A phenylalanine set between two aspartates in a loop marked the binding site on ribosomal protein L32p from Acetivibrio. The site also took in nearby loops, strands and helical residues, and the design set against it was an 85-residue minibinder.

Target sequence: MRIDISNILKHNGASLKLDFSEPIRVNDFIAEDFDFDQPVSFKGTLVNAGGIVKLDGELWAEYRAKCSRCLGDIESKMHIAVKEDFIEEGSDKAEEDFYTYQGKFLELDKVIIDNIILNLPVKQVCDETCKGYCPKCGVDLNNNECKCINEDIDPRMEVFKKFFSEN

Starting binder sequence: VPRHELVVFSFRVEDVRFIAIRRKNRARLLQLPGRRPPANTITLEELRRRVAAGDGFTAEELEELAREAGASPETVEALRRALRR

Predicted starting complex, target first:
């Protein structure tokens, strides 16, 4: 997503409103576990603050992933506050956490992707009560039974645990 | 090397997969399901070399982030051993 910022570069305090929806392509190894097949939406502003172009906005994204416990498909939504600074490439004012722009154009793709990746949930679960999969035979225990688990556990102990875990 | 760059890599400790993510003062460790190694999976030896070189993460940071991601105490201990070698 290239943004023409020539008009806001003319004057300190000039601003540009952003409201767009665009497909993204995340890093390959992120894409292996997180499927972003829907456009992301962004609303915000760019403001020229003394040669630093400040982005302030909100990002909405949807992705699909696998449950960490049962490997079932889940869909998730993200809503991210985005605040980032851009400075002209090659500027003496560059700091480690500034993005850059070239000439009169500002690229938002990297900022959007970085903010998505930094805000991914640390663990993916379909439900907090998910039973997971059997490590031996691989079935989804939420929808199936398998002998592997019953062979290792006394049925009386299972009933006991259930009574004590419930109110 | 751009100074605002996101540092991202993946590694495994036994059967547990992680993606390490850092930009400036923000650090994340994602714990992922499954046995499939992603592209860009680095070895624990390479991870140790990066940590020793001060590249992106400290050993203490990775251990704490793994606990926060819900890794078992056994997995955190295995990570600790790999990073101290």
């Amino acid at each position: 997503m290239r943004i023409d910022i020539s008009n806001i570069l003319k004057h300190n305090g000039a601003s540009l409103k952003l409201d767009f929806s665009e497909p993204i392509r995340v890093n390959d190894f992120i894409a292996e576990d997180f499927d972003f097949d829907q456009p992301v939406s962004f609303k915000g502003t760019l403001v020229n603050a003394g040669g630093i172009v400040k982005l302030d906005g909100e990002l909405w994204a949807e992705y699909r992933a696998k449950c960490s416990r049962c490997l079932g498909d889940i869909e998730s939504k993200m809503h991210i506050a985005v605040k980032e600074d851009f400075i002209e490439e090659g500027s003496d004012k560059a700091e480690e956490d500034f993005y850059t722009y070239q000439g009169k154009f500002l690229e938002l793709d990297k900022v959007i992707i970085d903010n998505i990746i930094l805000n991914l949930p640390v663990k993916q679960v379909c439900d907090e009560t998910c039973k997971g999969y059997c490590p031996k035979c691989g079935v989804d225990l939420n929808n199936n039974e398998c002998k592997c688990i019953n062979e290792d556990i006394d049925p009386r102990m299972e009933v006991f645990k259930k009574f004590f875990s419930e109110n | 090397v751009p100074r605002h760059e996101l540092v991202v890599f993946s590694f495994r400790v036994e059967d547990v997969r992680f993606i390490a993510i850092r930009r400036k003062n923000r650090a994340r460790l994602l714990q992922l399901p499954g046995r499939r190694p992603p592209a860009n999976t680095i070895t624990l030896e390479e991870l140790r070399r990066r940590v020793a070189a001060g590249d992106g993460f400290t050993a203490e940071e990775l251990e704490e982030l793994a606990r926060e991601a819900g890794a078992s105490p056994e997995t955190v201990e295995a990570l600790r051993r790999a990073l101290r070698r």

All structures and outcomes here were computational predictions, and none came from an assay. Each variant was made from, and compared with, the best design up to that point, called the incumbent. Swaps always refer to the binder.

## Variant 1: L32F

L32F left predicted binding about level and was not kept. Leu32, in the binder's third strand, lay against target Asp33 and Phe34. The larger ring preserved both contacts and reached target Lys66, but binder Pro33 lost that lysine while picking up target Tyr133. The swap may largely have redistributed the packing.

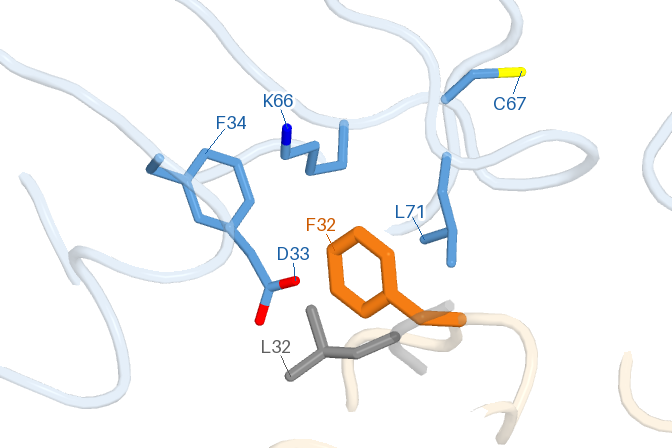
L32F near target Asp33, Phe34 and Lys66, with the old side chain gray, the new one orange and target residues blue. Throughout, dashed lines are the polar contacts of just the one model drawn; a bond that most other predictions lack is treated as absent in the text.

## Variant 2: R28Y

R28Y ranked far worse and was discarded. Arg28, in the third strand, hydrogen-bonded to the target backbone at Leu118 and Leu120. Tyrosine retained these bonds, added others at Ile117 and Asn119, and touched Leu118, so the contacts did not explain the drop. A flexible, positive side chain may have suited this cluster of backbone groups better than a rigid ring.

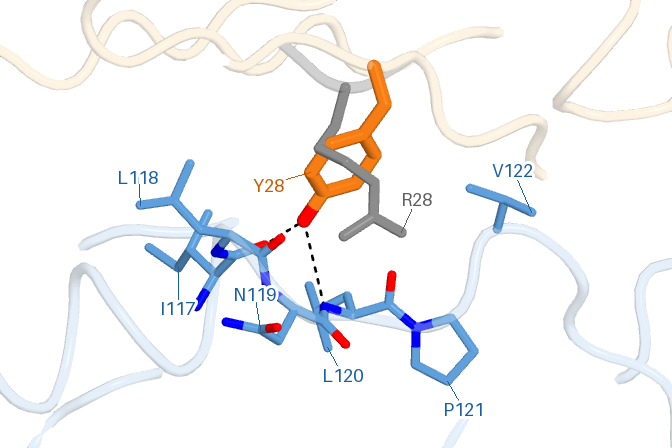
R28Y beside target Ile117 through Val122.

## Variant 3: I21W

I21W was predicted to diminish binding and was dropped. Ile21, in the second strand, rested on target Ile117 and Leu118. Tryptophan exchanged Leu118 for target Ile30, and the binder shifted. New salt bridges formed elsewhere, but binder Val8, Ile19 and Arg23 all lost packing, suggesting that the indole was too bulky for this spot.

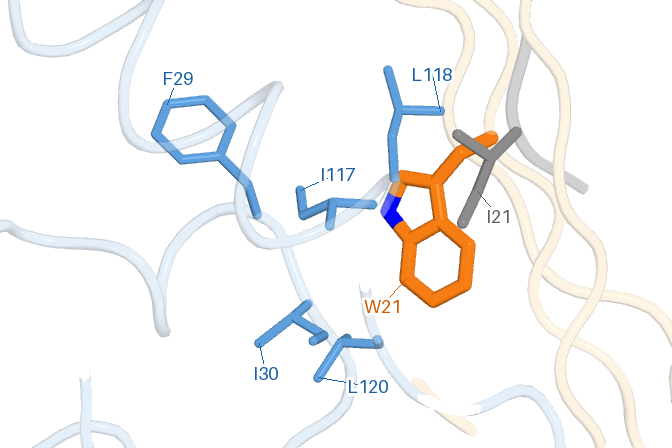
I21W with target Phe29, Ile30, Ile117, Leu118 and Leu120.

## Variant 4: R3A+V8I

R3A+V8I ranked about the same, so the incumbent stood. In the binder's N-terminal loop, alanine touched target Glu96 as arginine had. In the first strand, isoleucine kept valine's contact with target Phe29 and extended to Ile117. Neither swap was tested alone, so small opposing effects could not be excluded.

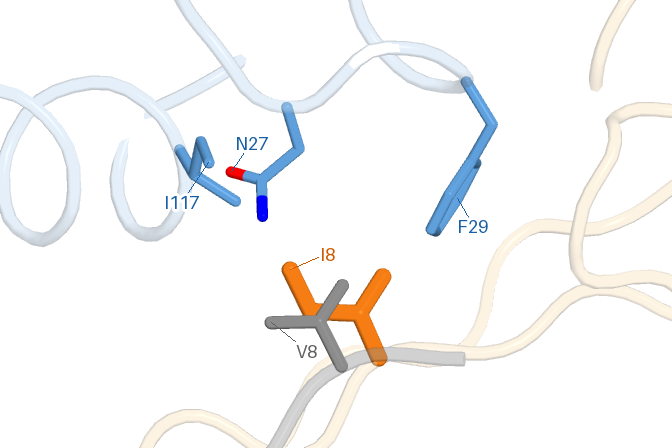
V8I near target Asn27, Phe29 and Ile117.

## Variant 5: L30F+R36F

L30F+R36F ranked worse and was set aside. Leu30, in the third strand, sat among target Phe34, Leu120 and Val122. Phenylalanine traded Phe34 for Pro121, and binder Ile21 lost target Leu118. Loop position 36 had no lasting target contact with either side chain. A poorer fit at 30 was plausible, though the pair did not isolate it.

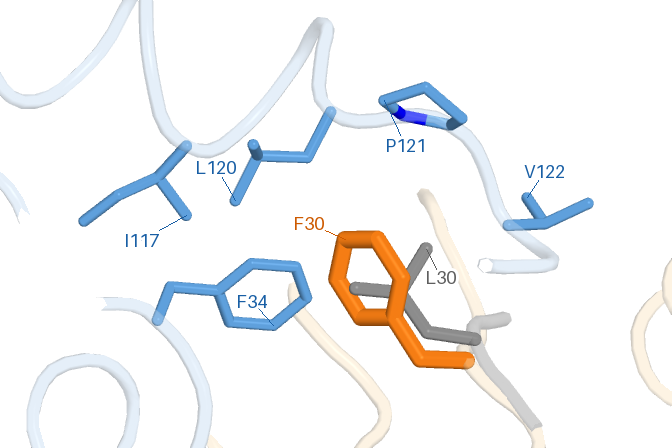
L30F among target Phe34, Ile117, Leu120, Pro121 and Val122.

## Variant 6: R26G

R26G was predicted to diminish binding and was not retained. Arg26, in the third strand, lay on target Leu118 and hydrogen-bonded to Asn119. Glycine did neither, and the salt bridge from binder Glu5 to target Lys110 also disappeared. Removing the side chain probably cost both packing and polar contact, and glycine may have loosened the strand.

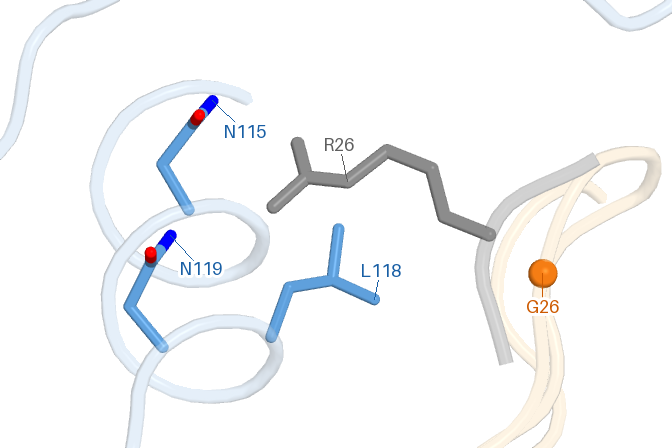
R26G beside target Asn115, Leu118 and Asn119.

## Variant 7: R3D

R3D made no clear difference to predicted binding, and arginine stayed. Both side chains touched target Glu96 from the N-terminal loop. Since reversing the charge beside a glutamate was tolerated, this position appeared to contribute little.

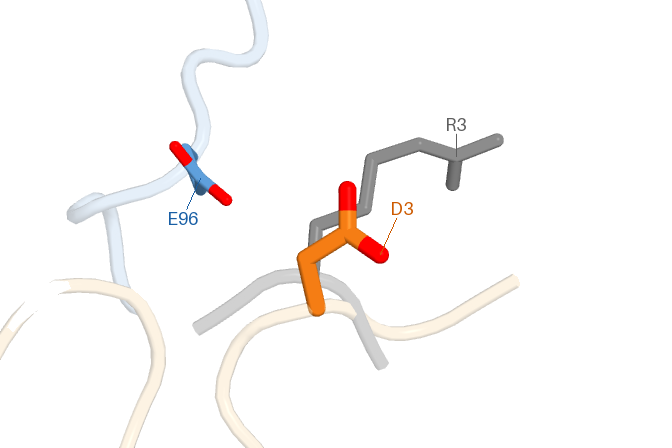
R3D next to target Glu96.

## Variant 8: L29Y

L29Y ranked worse and was rejected. This third-strand position only grazed target Val122, before and after the swap. Elsewhere, binder Ile19 lost target Ile30 and binder Ile21 lost target Leu118. The effect was presumably indirect, perhaps through the way the binder's strands sat together.

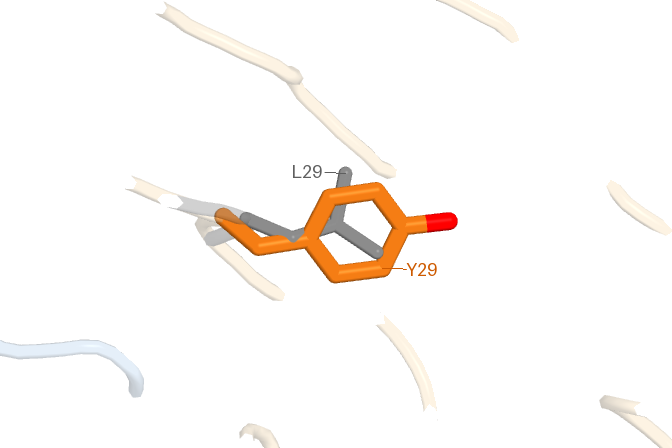
L29Y, with no target residue near enough to be drawn.

## Variant 9: G34D

G34D was predicted to diminish binding and was not kept. Gly34, in the loop after the third strand, brushed target Leu71, whereas aspartate made no persistent contact. Binder Arg35 gained Leu71, and binder Pro33 lost target Lys66. These small changes gave no clear cause, although the loop may have needed glycine's backbone freedom.

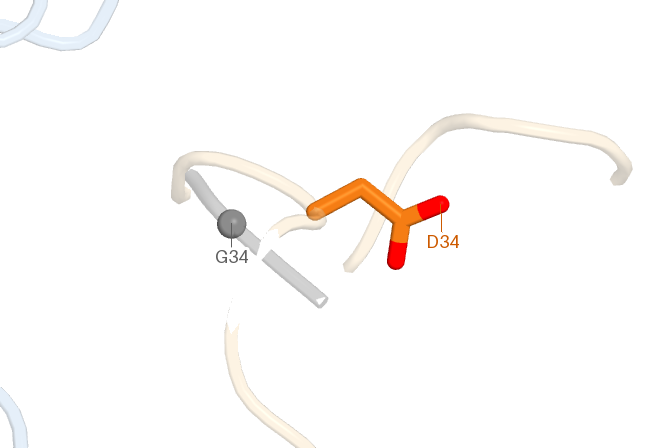
G34D, with no target residue within drawing range.

## Variant 10: H4R+R28K

H4R+R28K ranked better and became the incumbent. In the N-terminal loop, Arg4 preserved histidine's hydrogen bonds to the target backbone at Glu96 and Phe98, gaining packing on Glu96 and giving up Tyr99. In the third strand, Lys28 kept the bonds to the backbone of target Leu118 and Leu120 and also lay against Val122.

Positive charge may have suited the acidic loop near position 4, and lysine may have fitted closely at 28. Neither swap could be credited alone.

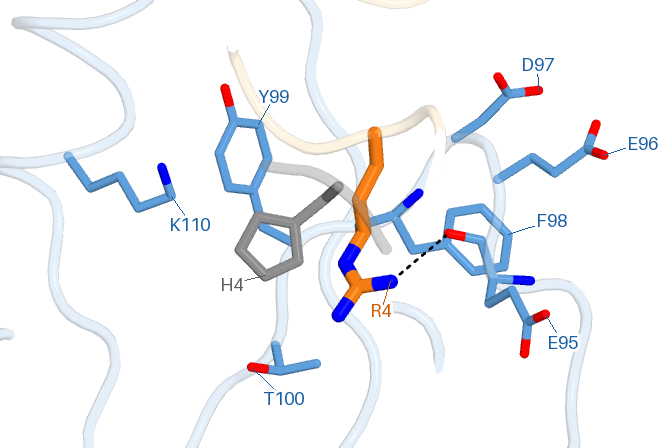
H4R alongside target Glu95 through Thr100 and Lys110.

## Variant 11: L32F

L32F, now made on top of H4R+R28K, was predicted to boost binding and was carried forward. Leucine had touched only target Asp33 and Phe34. The ring added Lys66, Cys67, Ser68 and Leu71, and binder Pro33 gained target Tyr133. The same swap had been neutral in variant 1, where it reached fewer residues, so its value apparently depended on the rest of the binder.

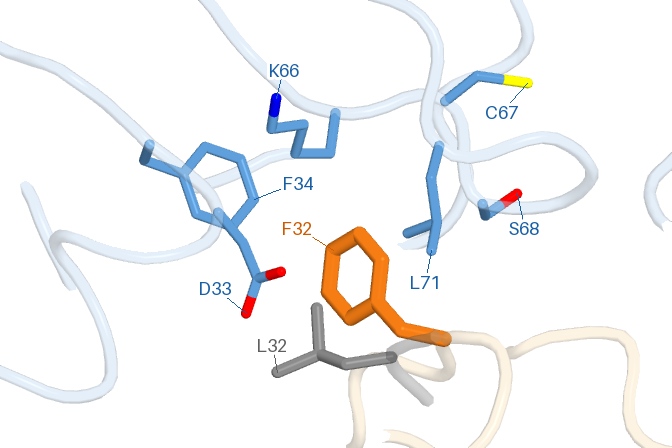
L32F with target Asp33, Phe34, Lys66, Cys67, Ser68 and Leu71.

## Variant 12: E5L

E5L ranked about level with the incumbent and was not adopted. Glu5, in the N-terminal loop, formed a salt bridge with target Lys110. Leucine instead lay against target Asp97, Phe98 and Tyr99, while binder Arg4 lost Asp97 and binder Arg23 lost packing on Tyr99. The gains and losses seemed to cancel.

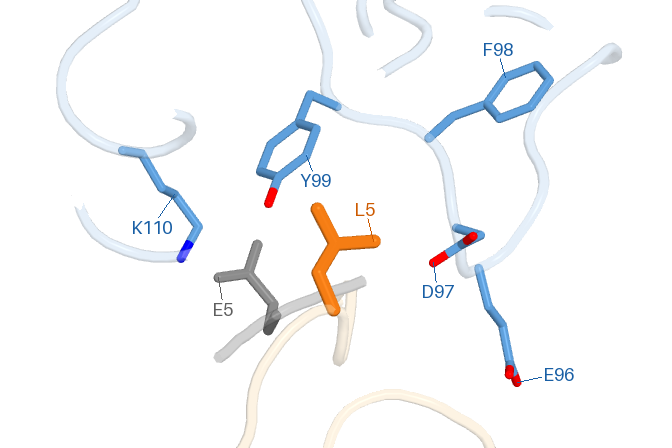
E5L near target Glu96 through Tyr99 and Lys110.

## Variant 13: I19W

I19W ranked better and became the new incumbent. Ile19, in the second strand, touched target Ile30. Tryptophan held that contact and added a hydrogen bond to target Asp33. Binder Val8 moved from target Phe29 to Ile117, and binder Arg23 lost its salt bridge to target Glu84 but met Asp114. The indole, a broad nonpolar surface with a hydrogen-bond donor, probably suited this mixed patch.

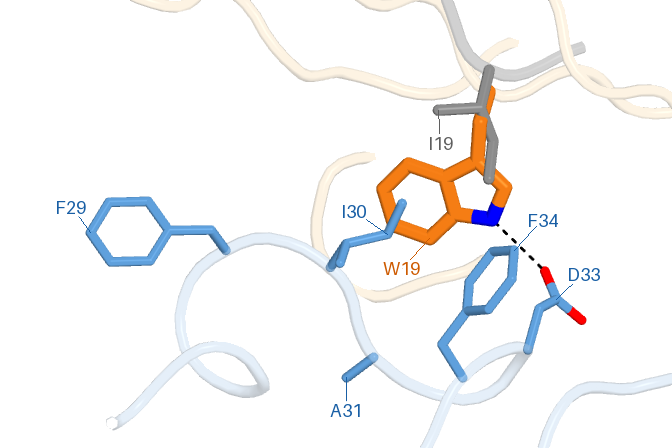
I19W beside target Phe29, Ile30, Ala31, Asp33 and Phe34.

## Variant 14: P33E

P33E was predicted to diminish binding and was discarded. Pro33, at the end of the third strand, nestled against target Ser68, Leu71 and Tyr133. Glutamate formed a backbone hydrogen bond with Ser68 and a salt bridge with target Arg69, but let go of Leu71 and Tyr133. The polar gains apparently did not repay the loss of proline's packing and rigidity.

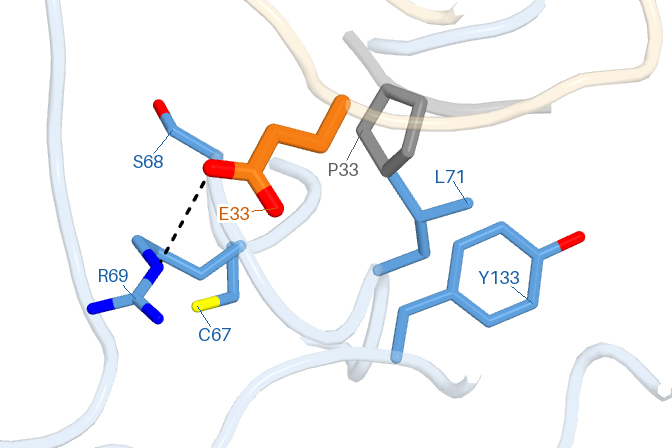
P33E with target Cys67, Ser68, Arg69, Leu71 and Tyr133.

## Variant 15: L30H

L30H ranked far worse and was dropped. Leu30 had occupied the nonpolar patch formed by target Phe34, Leu120 and Val122. With histidine, the binder could not be placed reliably, so no new contacts could be read. Burying a polar ring there was probably costly.

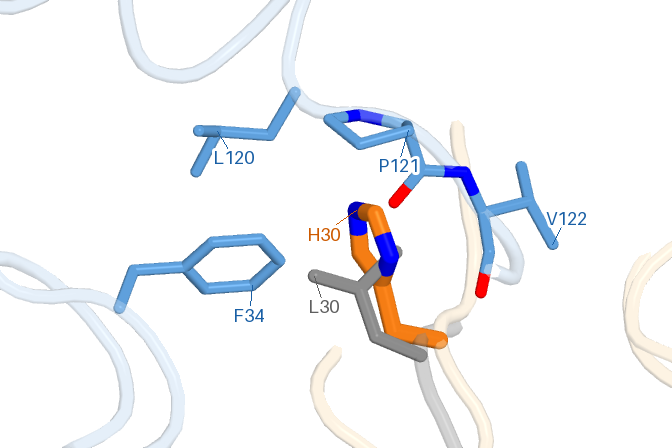
L30H among target Phe34, Leu120, Pro121 and Val122.

## Variant 16: F32Y

F32Y was predicted to diminish binding sharply and was rejected. Phe32 had contacted target Asp33, Phe34, Lys66, Cys67, Ser68 and Gln124. Tyrosine only skimmed Asp33, the binder shifted, and binder Arg17 lost its salt bridge to that aspartate. The added hydroxyl probably found neither room nor a partner where the phenyl ring had fitted.

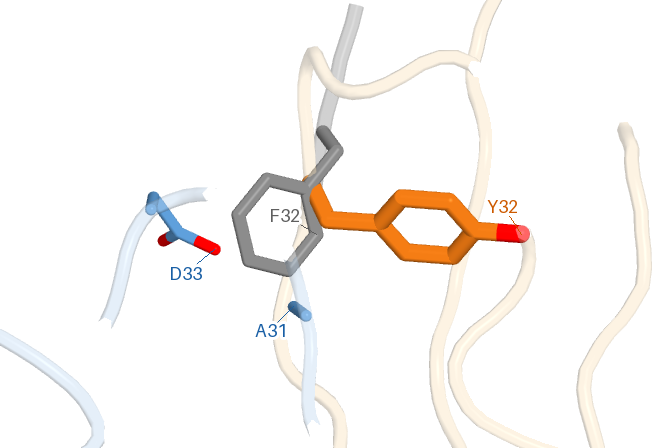
F32Y near target Ala31 and Asp33, with the old binder laid onto the new pose.

## Variant 17: R3Y+W19A

R3Y+W19A ranked far worse, and the incumbent stood. Arg3 had by then formed a salt bridge with target Glu96, while Trp19 touched target Ile30 and hydrogen-bonded to Asp33. The variant yielded no dependable binding pose. Given the earlier tolerance at position 3 and the gain from I19W, loss of the indole was the likelier cause, although the swaps were not separated.

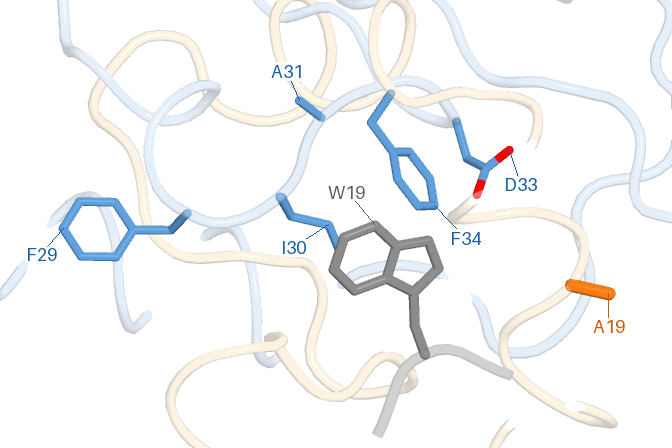
W19A near target Phe29, Ile30, Ala31, Asp33 and Phe34, with the variant laid onto the earlier design's pose.

## Final design and target preferences

The best design overall was variant 13, carrying H4R+I19W+R28K+L32F. It ranked far better than the start, and its interface was predicted with confidence.

Final binder sequence: VPRRELVVFSFRVEDVRFWAIRRKNRAKLLQFPGRRPPANTITLEELRRRVAAGDGFTAEELEELAREAGASPETVEALRRALRR

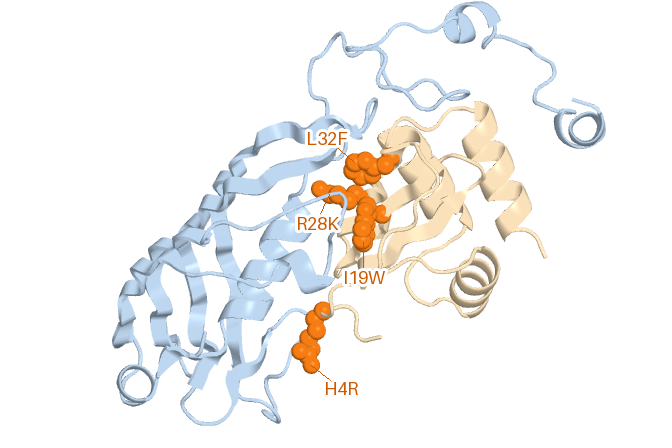
The whole final complex, with the target pale blue, the binder pale orange and the side chains that differ from the start as orange spheres.

The predictions favored a nonpolar core of closely matched sizes. Binder Leu30 met target Phe34, Leu120 and Val122, while binder Ile21, supported by Leu6 and Val8, covered the helical patch at target Ile117 and Leu118. Larger rings helped at two positions: Trp19 against target Ile30 and Asp33, and, after H4R+R28K, Phe32 between target Phe34 and Lys66 to Ser68. Binder Pro33 extended this packing to target Leu71 and Tyr133.

Around that core, the predictions favored long, positive side chains at binder positions 26 and 28, hydrogen-bonding to target Leu118 through Leu120. Arg4 by target Glu96 was favored only as part of a pair, and positions 3 and 5 tolerated changes of charge.

The swaps to avoid, by these predictions, were a polar ring at 30, tyrosine at 28 or 32, tryptophan at 21, glycine at 26, glutamate at 33 and probably alanine at 19. Even with little direct target contact, tyrosine at 29 and aspartate at 34 were disfavored.